Side-chain requirements of a minibinder against putative acyl-activating enzyme 19

The target is putative acyl-activating enzyme 19 from flowering plants (Mesangiospermae), and the sequence used may represent a single domain of it. Its site consists mainly of β-strand residues near the C-terminus, many of them hydrophobic.

Target sequence: MGCFAVTIDGPVFAGACISSVLPTQVLICSRNGSVYSFDLERGALIWEYQVGDPITSSAYVDEHTQLKSNPSHPGDRLACICSSSGSIHVIRINEDAKQEKIHLEGVPASSPVQQFAVMDLRGDIFSSPVMISGRIFVGCRDDYIHCITVVP

Starting minibinder, 70 residues: QSFRLSPPFSFRIRNKGEKDGDKDFIEVEVKNVEDKAEAKELIKLFLLAVTGDEEAVEEFMRRPRIRIVQ

Co-folded model of the target and the binder:
């Protein structure tokens, strides 16, 4: 077993995000405004999600909530990413996504990642979010810790 | 079927210890909550998440004075 190397477009300031509830994916946030997921064992790109503003902190995968849209399919996980400009993105990740090029012609495939919710704060965010017990905590340069939830 | 993010419950922790010879105390300013007990539970949850030390969090939570603003 050796190290693998991957190429990330743009600088990376924060550590990789790995979670036991998303065991095959490592999430890497780039200052170029994208979040990348790589297959933990093979190093191949699985998906890219564009936040659109620089990201200088790590993503967080919610270990509390799993979404099931169909009982016969694998569940999805939520993750939170904060841009340095104050946007909070919650994304929905297909935990069984393997490679970006698995999508076959003529058959719509479920997206490996999609926007779930977005909110803007009135201040920069330089810390990583935390998701616990159905809540999201975000530190902001407006001097507050903000606690938010996902609501219907 | 769409989901959204709630309005934030917000808090900040301040060290207050500058009064006329009085000792330091911790104040937690809280916004967008009406119940101090609920505020305490959320603050505890955050502190547990970032420290991972339930005993330290319980000891810390004995000190602050909670002030609801706005």
């Amino acid at each position: 077993m050796g190290c693998f190397a991957v190429t990330i477009d743009g600088p990376v300031f924060a550590g990789a995000c790995i979670s036991s509830v998303l065991p095959t994916q490592v999430l890497i946030c780039s200052r170029n405004g994208s979040v990348y997921s790589f297959d933990l064992e093979r190093g191949a790109l699985i998906w890219e999600y564009q936040v659109g503003d620089p990201i200088t902190s790590s993503a967080y995968v919610d270990e509390h909530t799993q979404l099931k849209s169909n009982p016969s399919h694998p569940g999805d996980r939520l993750a939170c990413i904060c841009s340095s400009s104050g946007s909070i993105h919650v994304i929905r990740i297909n935990e069984d996504a393997k490679q970006e090029k698995i999508h076959l012609e003529g058959v719509p495939a479920s997206s490996p990642v999609q926007q779930f919710a977005v909110m803007d704060l009135r201040g920069d965010i330089f810390s990583s979010p935390v998701m616990i017990s159905g809540r999201i905590f975000v530190g902001c340069r407006d001097d507050y810790i903000h606690c938010i939830t996902v609501v219907p | 079927q769409s989901f959204r993010l709630s309005p934030p419950f917000s808090f900040r922790i301040r060290n207050k210890g500058e009064k006329d010879g009085d000792k330091d105390f911790i104040e937690v300013e809280v916004k967008n909550v009406e119940d101090k007990a609920e505020a305490k539970e959320l603050i505890k949850l955050f502190l547990l998440a970032v420290t991972g030390d339930e005993e330290a969090v319980e000891e810390f939570m004995r000190r602050p004075r909670i002030r609801i603003v706005q």

The binder's first strand pairs with the target backbone from Ile145 to Val151, while its first helix lies against target Ile132, Ser133, Arg135 and Phe137. Each variant is made from the best design so far, called the incumbent, which is initially the starting design. All structures and effects come from computation, not from experiment.

Predicted binding after L5I, R12K and K31R is far worse than that of the incumbent. On the first strand, Leu5 reaches target Val90, Ala117, Met119, Ile148 and Val150, whereas isoleucine, which branches closer to the backbone, keeps only Ala117 and Ile148. Lys12 lacks the salt bridge that arginine makes with target Asp143. These losses appear to outweigh a new hydrogen bond from Arg31, on the second strand, to target Tyr144.

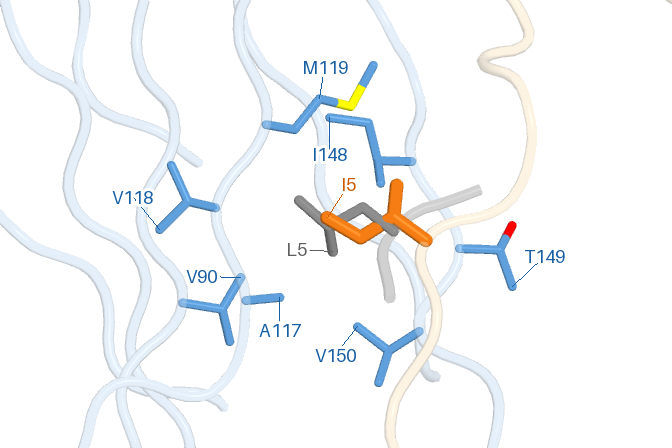
L5I, with the old side chain in gray, the new in orange, and target residues including Val90, Met119 and Ile148 in blue. Each close-up shows one of several predicted models, with close polar atoms joined by dashes; the discussion ignores those that don't recur across predictions.

Binding is evaluated for R4A with R12K, and the pair is predicted to hurt it. Ala4 keeps the first strand's backbone hydrogen bond to target Val151 but no longer rests against that residue. Lys12 again misses the salt bridge to target Asp143, which may need the reach of arginine's guanidinium group.

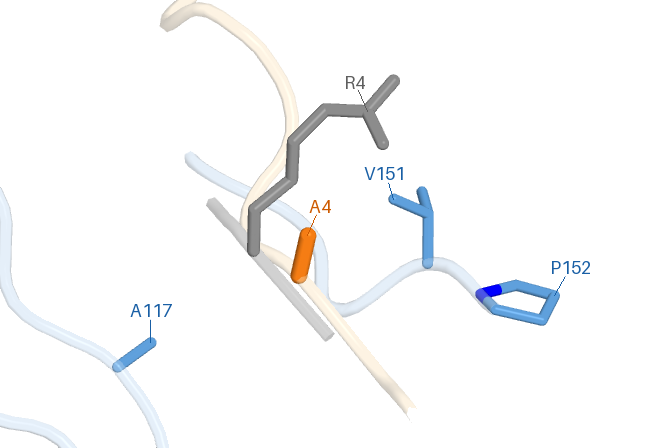
R4A beside target Ala117, Val151 and Pro152.

What F11M and L42Q do to predicted binding is weaken it greatly. Phe11, on the first strand, contacts target Phe137 and Ile145, but methionine retains only Ile145. On the helix, Gln42 adds a hydrogen bond to target Arg135, while binder Leu45 loses target Ile132 and Ser133. The missing aromatic contact is a plausible cause, although the substitutions cannot be separated.

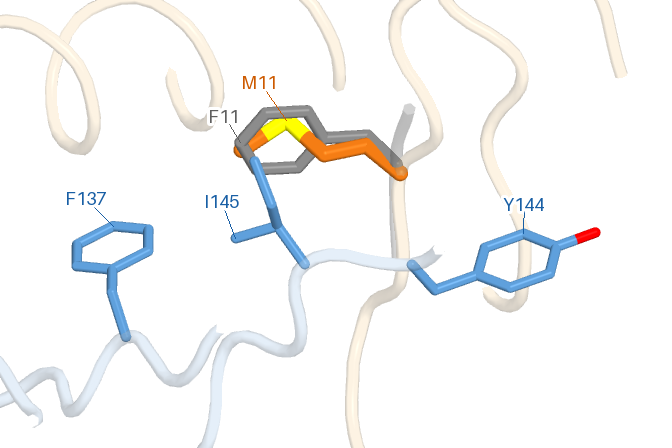
F11M beside target Phe137, Tyr144 and Ile145.

With R4N, K31N and A49V, modelled binding is worse than the incumbent's. Val49 extends the helix's contact from target Ile132 to Val130. However, Asn4 holds target Val151 only through the backbone, the short Asn31 scarcely reaches target Tyr144, and binder Arg12 loses its salt bridge. A new salt bridge between binder Glu38 and target Arg135 apparently fails to compensate.

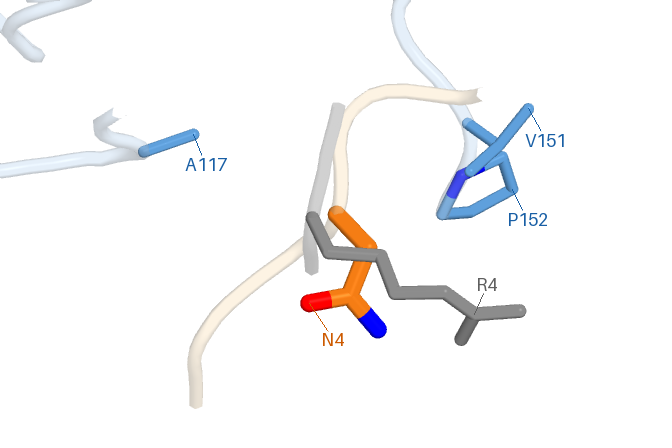
R4N near target Ala117, Val151 and Pro152.

Evaluation of F3L with F9L predicts neither help nor harm, and the incumbent stays. In the N-terminal loop, Leu3 preserves the contacts with target Phe116, Val150 and Pro152 and adds Leu67. On the strand, Leu9 bonds to and lies against target Cys147 as phenylalanine does, so neither position seems to require a ring. A hydrogen bond from binder Ser6 to target Thr149 disappears without evident cost.

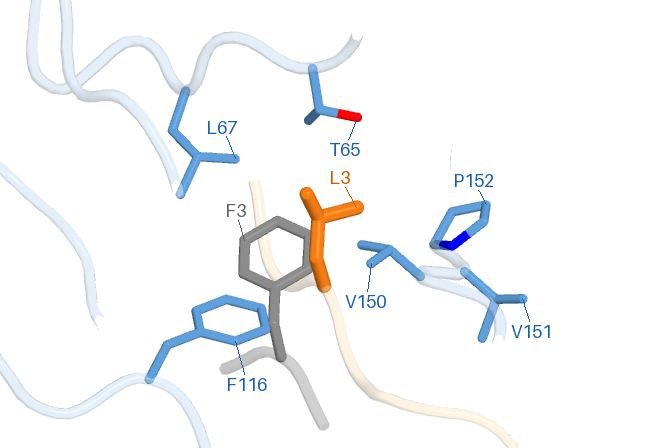
F3L among target Leu67, Phe116 and Pro152, with the old binder laid onto the new pose.

The computed effect of F3L, F11L and F46H is to weaken binding severely. No reliable pose emerges, so the new contacts are unknown. In the incumbent, Phe11 and the helix residue Phe46 both cover target Phe137 and Ile145. Since Leu3 is tolerated in the preceding variant, the likelier problem is a smaller side chain and a more polar one at this hydrophobic patch.

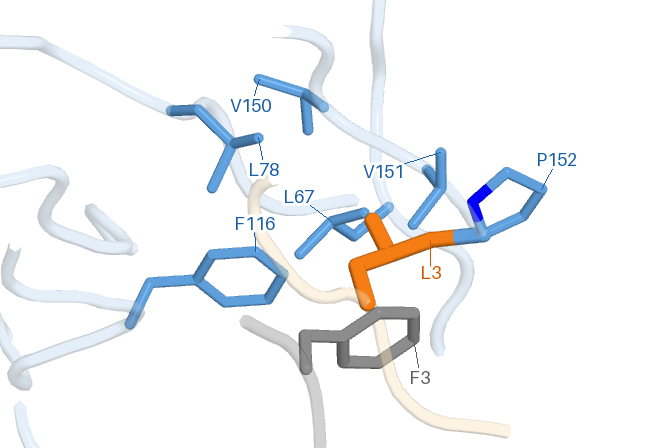
F3L with target Leu67, Leu78, Phe116 and Val150.

Binding after S6H and R12W is expected to be far worse than that of the incumbent. The binder cannot be placed with confidence. Ser6 originally hydrogen-bonds to target Thr149 and Arg12 pairs with target Asp143. Tryptophan cannot supply that charge, and either new ring might crowd the paired strands.

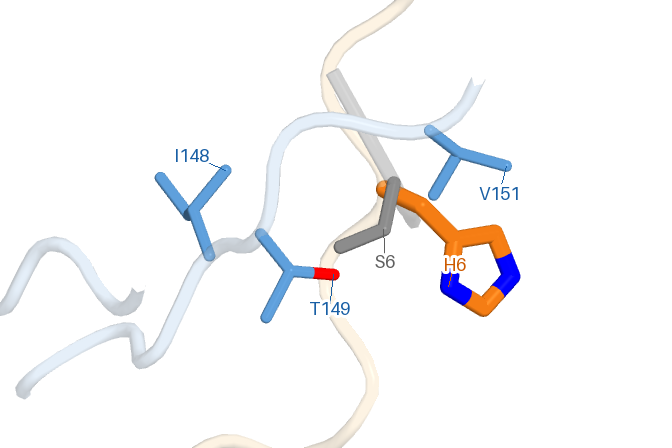
S6H beside target Ile148, Thr149 and Val151.

When F3V and K31Y are evaluated, they hurt predicted binding. The smaller Val3 keeps target Phe116 and Val150 but loses Pro152. Tyr31 gains a hydrogen bond to target Tyr144, yet binder Arg12 loses its salt bridge to target Asp143, so a local gain can coincide with a loss at an unchanged residue.

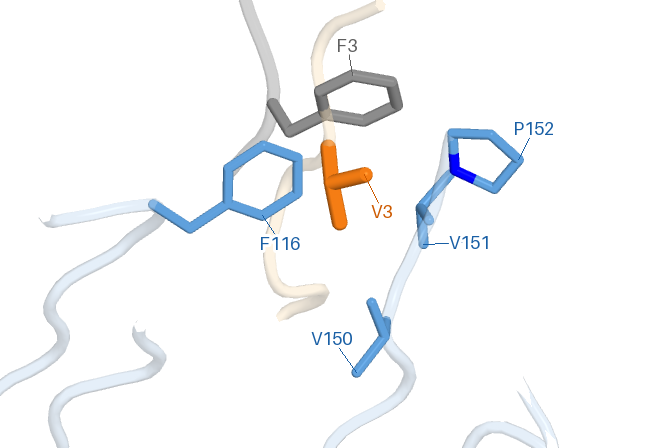
F3V near target Phe116, Val150 and Pro152.

What F11A and E29N do to modelled binding is weaken it sharply. The complex has no dependable pose. Glu29, on the second strand, only grazes target Tyr144 in the incumbent, so suspicion falls mainly on removing the ring that covers target Phe137 and Ile145.

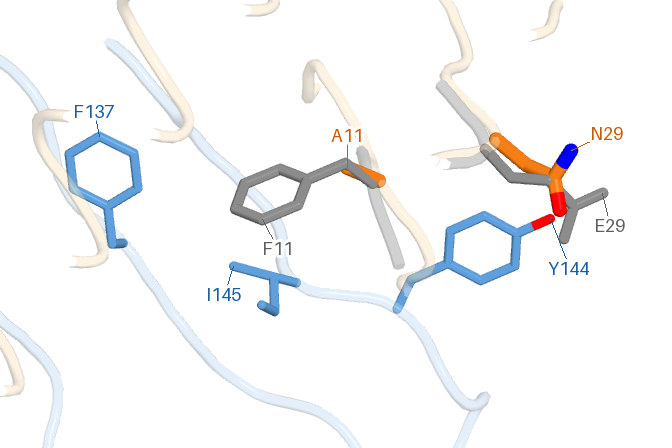
F11A and E29N with target Phe137, Tyr144 and Ile145.

Predicted binding after S10Q, F11A and L45W falls far below the incumbent's. The pose is again too uncertain to interpret. Besides removing the Phe11 ring, this variant enlarges Ser10, which hydrogen-bonds to target His146, and Leu45, which sits against target Ile132, Ser133 and Phe137. Any of these changes could contribute.

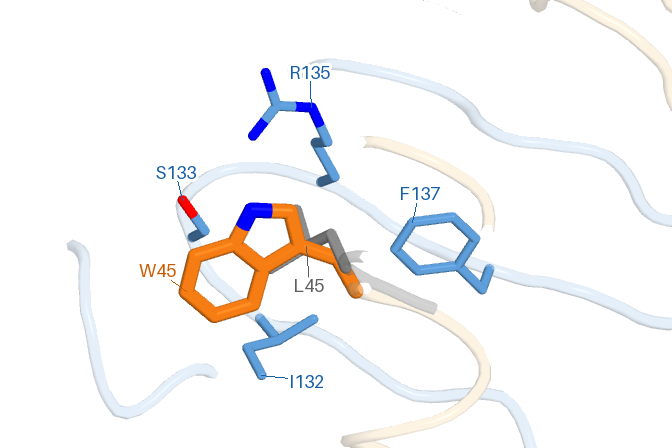
L45W beside target Ile132, Ser133, Arg135 and Phe137.

Binding is evaluated for F3Y with L42A, which are predicted to help it greatly. Tyr3 keeps target Phe116, Val150 and Pro152 and also reaches Thr65, Leu67 and Val151. Ala42 retains target Arg135 and gains Phe137, although binder Leu45 loses its packing against target Ile132 and Ser133. Wider coverage by the loop and a closer seating of the helix are both possible explanations. Both substitutions are carried forward in the new incumbent.

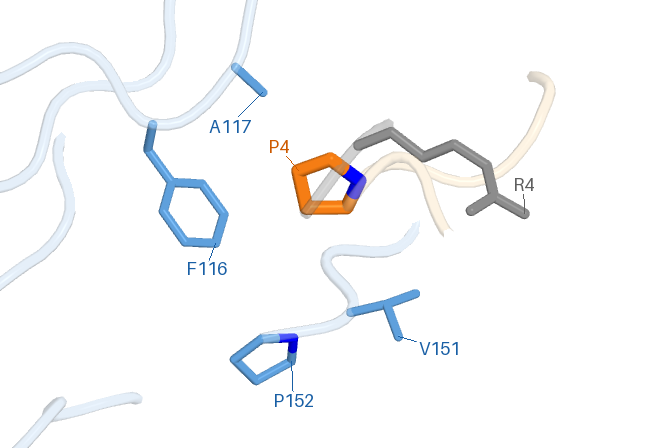
R4P near target Phe116, Ala117 and Val151.



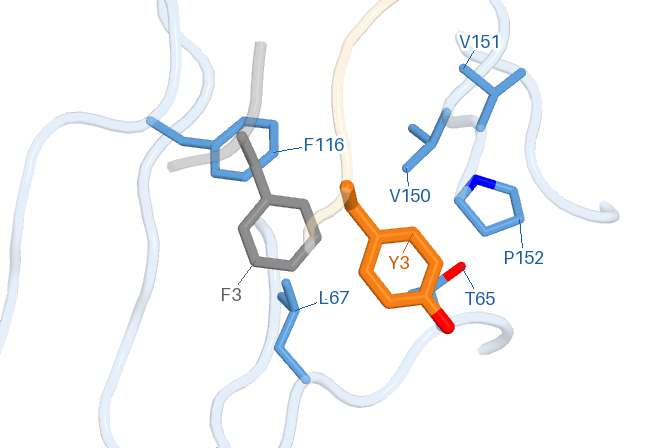
F3Y among target Thr65, Leu67, Phe116 and Pro152, with the old binder laid onto the new pose.

Immediately before that variant, R4P, R12K and F46M are tried on the starting design, and they greatly weaken predicted binding. Pro4 keeps the backbone bond to target Val151 but rests on Phe116 and Ala117, while binder Phe3 loses target Phe116 and Pro152, suggesting that proline redirects the loop. Lys12 again lacks the salt bridge, whereas Met46 retains target Phe137 and Ile145. None of these is kept.

Modelled binding after Y3W and F11W is worse than that of the incumbent bearing Tyr3 and Ala42. Trp3 touches the same target residues as tyrosine, while Trp11 keeps target Ile145 but loses Phe137. Position 11 may therefore depend on phenylalanine's particular shape more than on aromatic character alone.

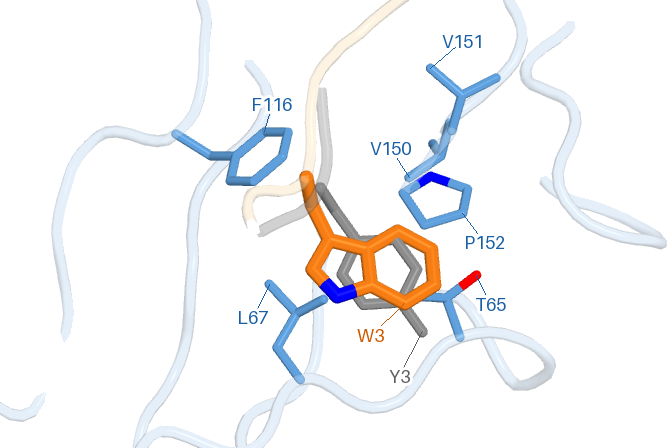
Y3W among target Thr65, Leu67, Phe116 and Pro152.

Evaluation of Y3G with F46M indicates that they hurt predicted binding. Gly3 makes a backbone hydrogen bond to target Phe116 but gives up all of tyrosine's packing. Met46 still contacts target Phe137 and Ile145, which points to the loop as the likelier source of the loss.

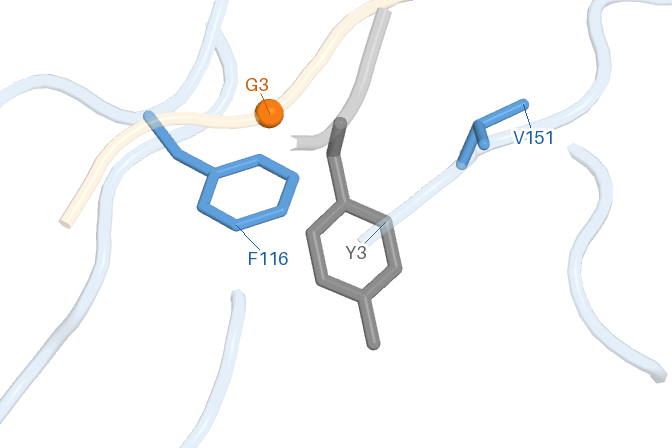
Y3G near target Phe116 and Val151, with the old binder laid onto the new pose.

The expected effect of L5I, R14K and L45Y is much weaker binding. Ile5 again loses target Met119, and binder Tyr3 loses target Val151. Strand position 14 has no stable target contact with either side chain. Tyr45 settles against target Ile132, Ser133 and Arg135, which leucine only brushes, but this does not rescue the variant.

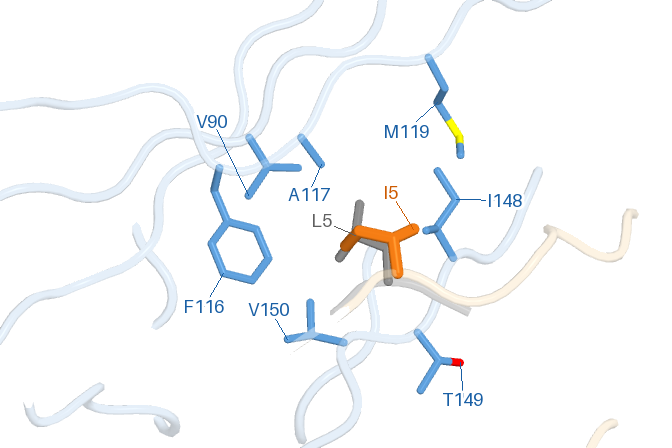
L5I among target Phe116, Ala117, Met119 and Ile148.

Predicted binding after R4Y, P8I and E41D is better than that of the incumbent. Pro8, on the first strand, touches target Met119, whereas Ile8 lies against target Cys147, Ile148 and Thr149 and forms a backbone hydrogen bond with Cys147. Isoleucine favors strands and has the amide hydrogen that proline lacks, so it may improve the pairing. Tyr4 preserves the contacts with target Val151, and helix position 41 goes from grazing target Arg135 to no stable contact. Elsewhere, binder Leu5 gains target Ile88 and Val118. No substitution is isolated, and all three pass into the new incumbent.

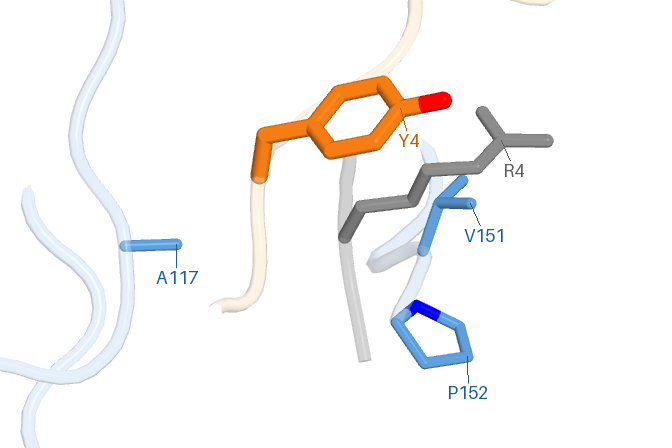
R4Y beside target Ala117, Val151 and Pro152, with the old binder laid onto the new pose.

What Y4W and L5F do to computed binding is weaken it greatly. Both keep the earlier contacts, with Trp4 adding target Pro152 and Phe5 adding target Ile136. The contacts do not explain the result, although a phenyl ring may overfill the pocket that leucine occupies.

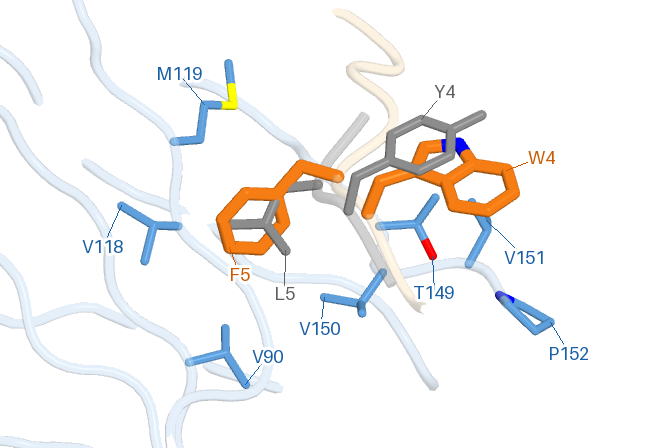
L5F and Y4W with target Val90, Met119, Val151 and Pro152.

With Q1N, S6R and S10R, predicted binding is worse than the incumbent's. The terminal Asn1 loses a marginal contact with target Pro152. Arg6 keeps the backbone bond to target Thr149 and adds contact with Val151, while Arg10 remains against target Tyr144 and His146. These contacts offer no clear reason for the decline.

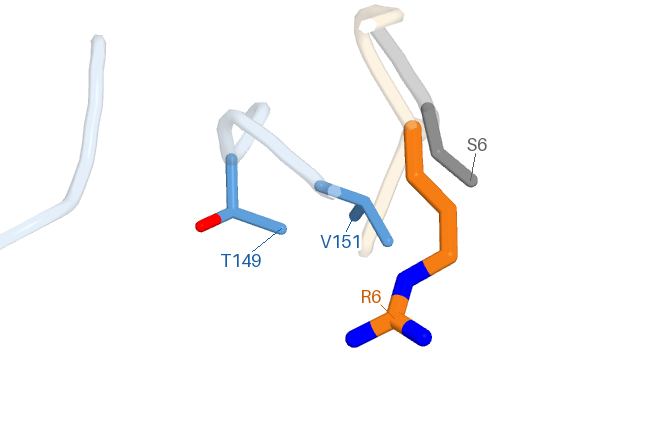
S6R beside target Thr149 and Val151.

The best design overall carries F3Y, R4Y, P8I, E41D and L42A. It is predicted to bind far better than the starting design, and its interface is modelled with confidence.

Final sequence: QSYYLSPIFSFRIRNKGEKDGDKDFIEVEVKNVEDKAEAKDAIKLFLLAVTGDEEAVEEFMRRPRIRIVQ

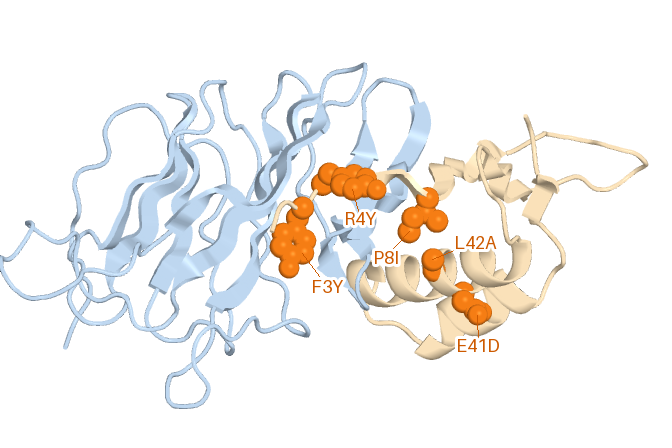
The final complex, with the target in pale blue, the binder in pale orange, and side chains that differ from the start as orange spheres.

For this target, the predictions favor a binder strand that pairs with the backbone of target Ile145, Cys147, Thr149 and Val151, with hydrophobic anchors near both ends. At one end, binder position 3 suits a substantial side chain such as tyrosine over target Phe116, Val150 and Pro152, and position 5 suits leucine in the pocket around target Met119 and Ile148. At the other, binder Phe11 and Phe46 cover target Phe137 and Ile145, and binder Arg12 pairs with target Asp143. Tyr4 and Ile8 on the strand and a small Ala42 on the helix belong to the favored combination, though their separate contributions are unresolved.

The predictions disfavor variants that replace binder Leu5, Phe11 or Arg12, even conservatively, or that shrink position 3 to valine or glycine, with the caveat that each such change is accompanied by others. Extra bulk or a new peripheral hydrogen bond is not expected to make up for disturbing these anchors.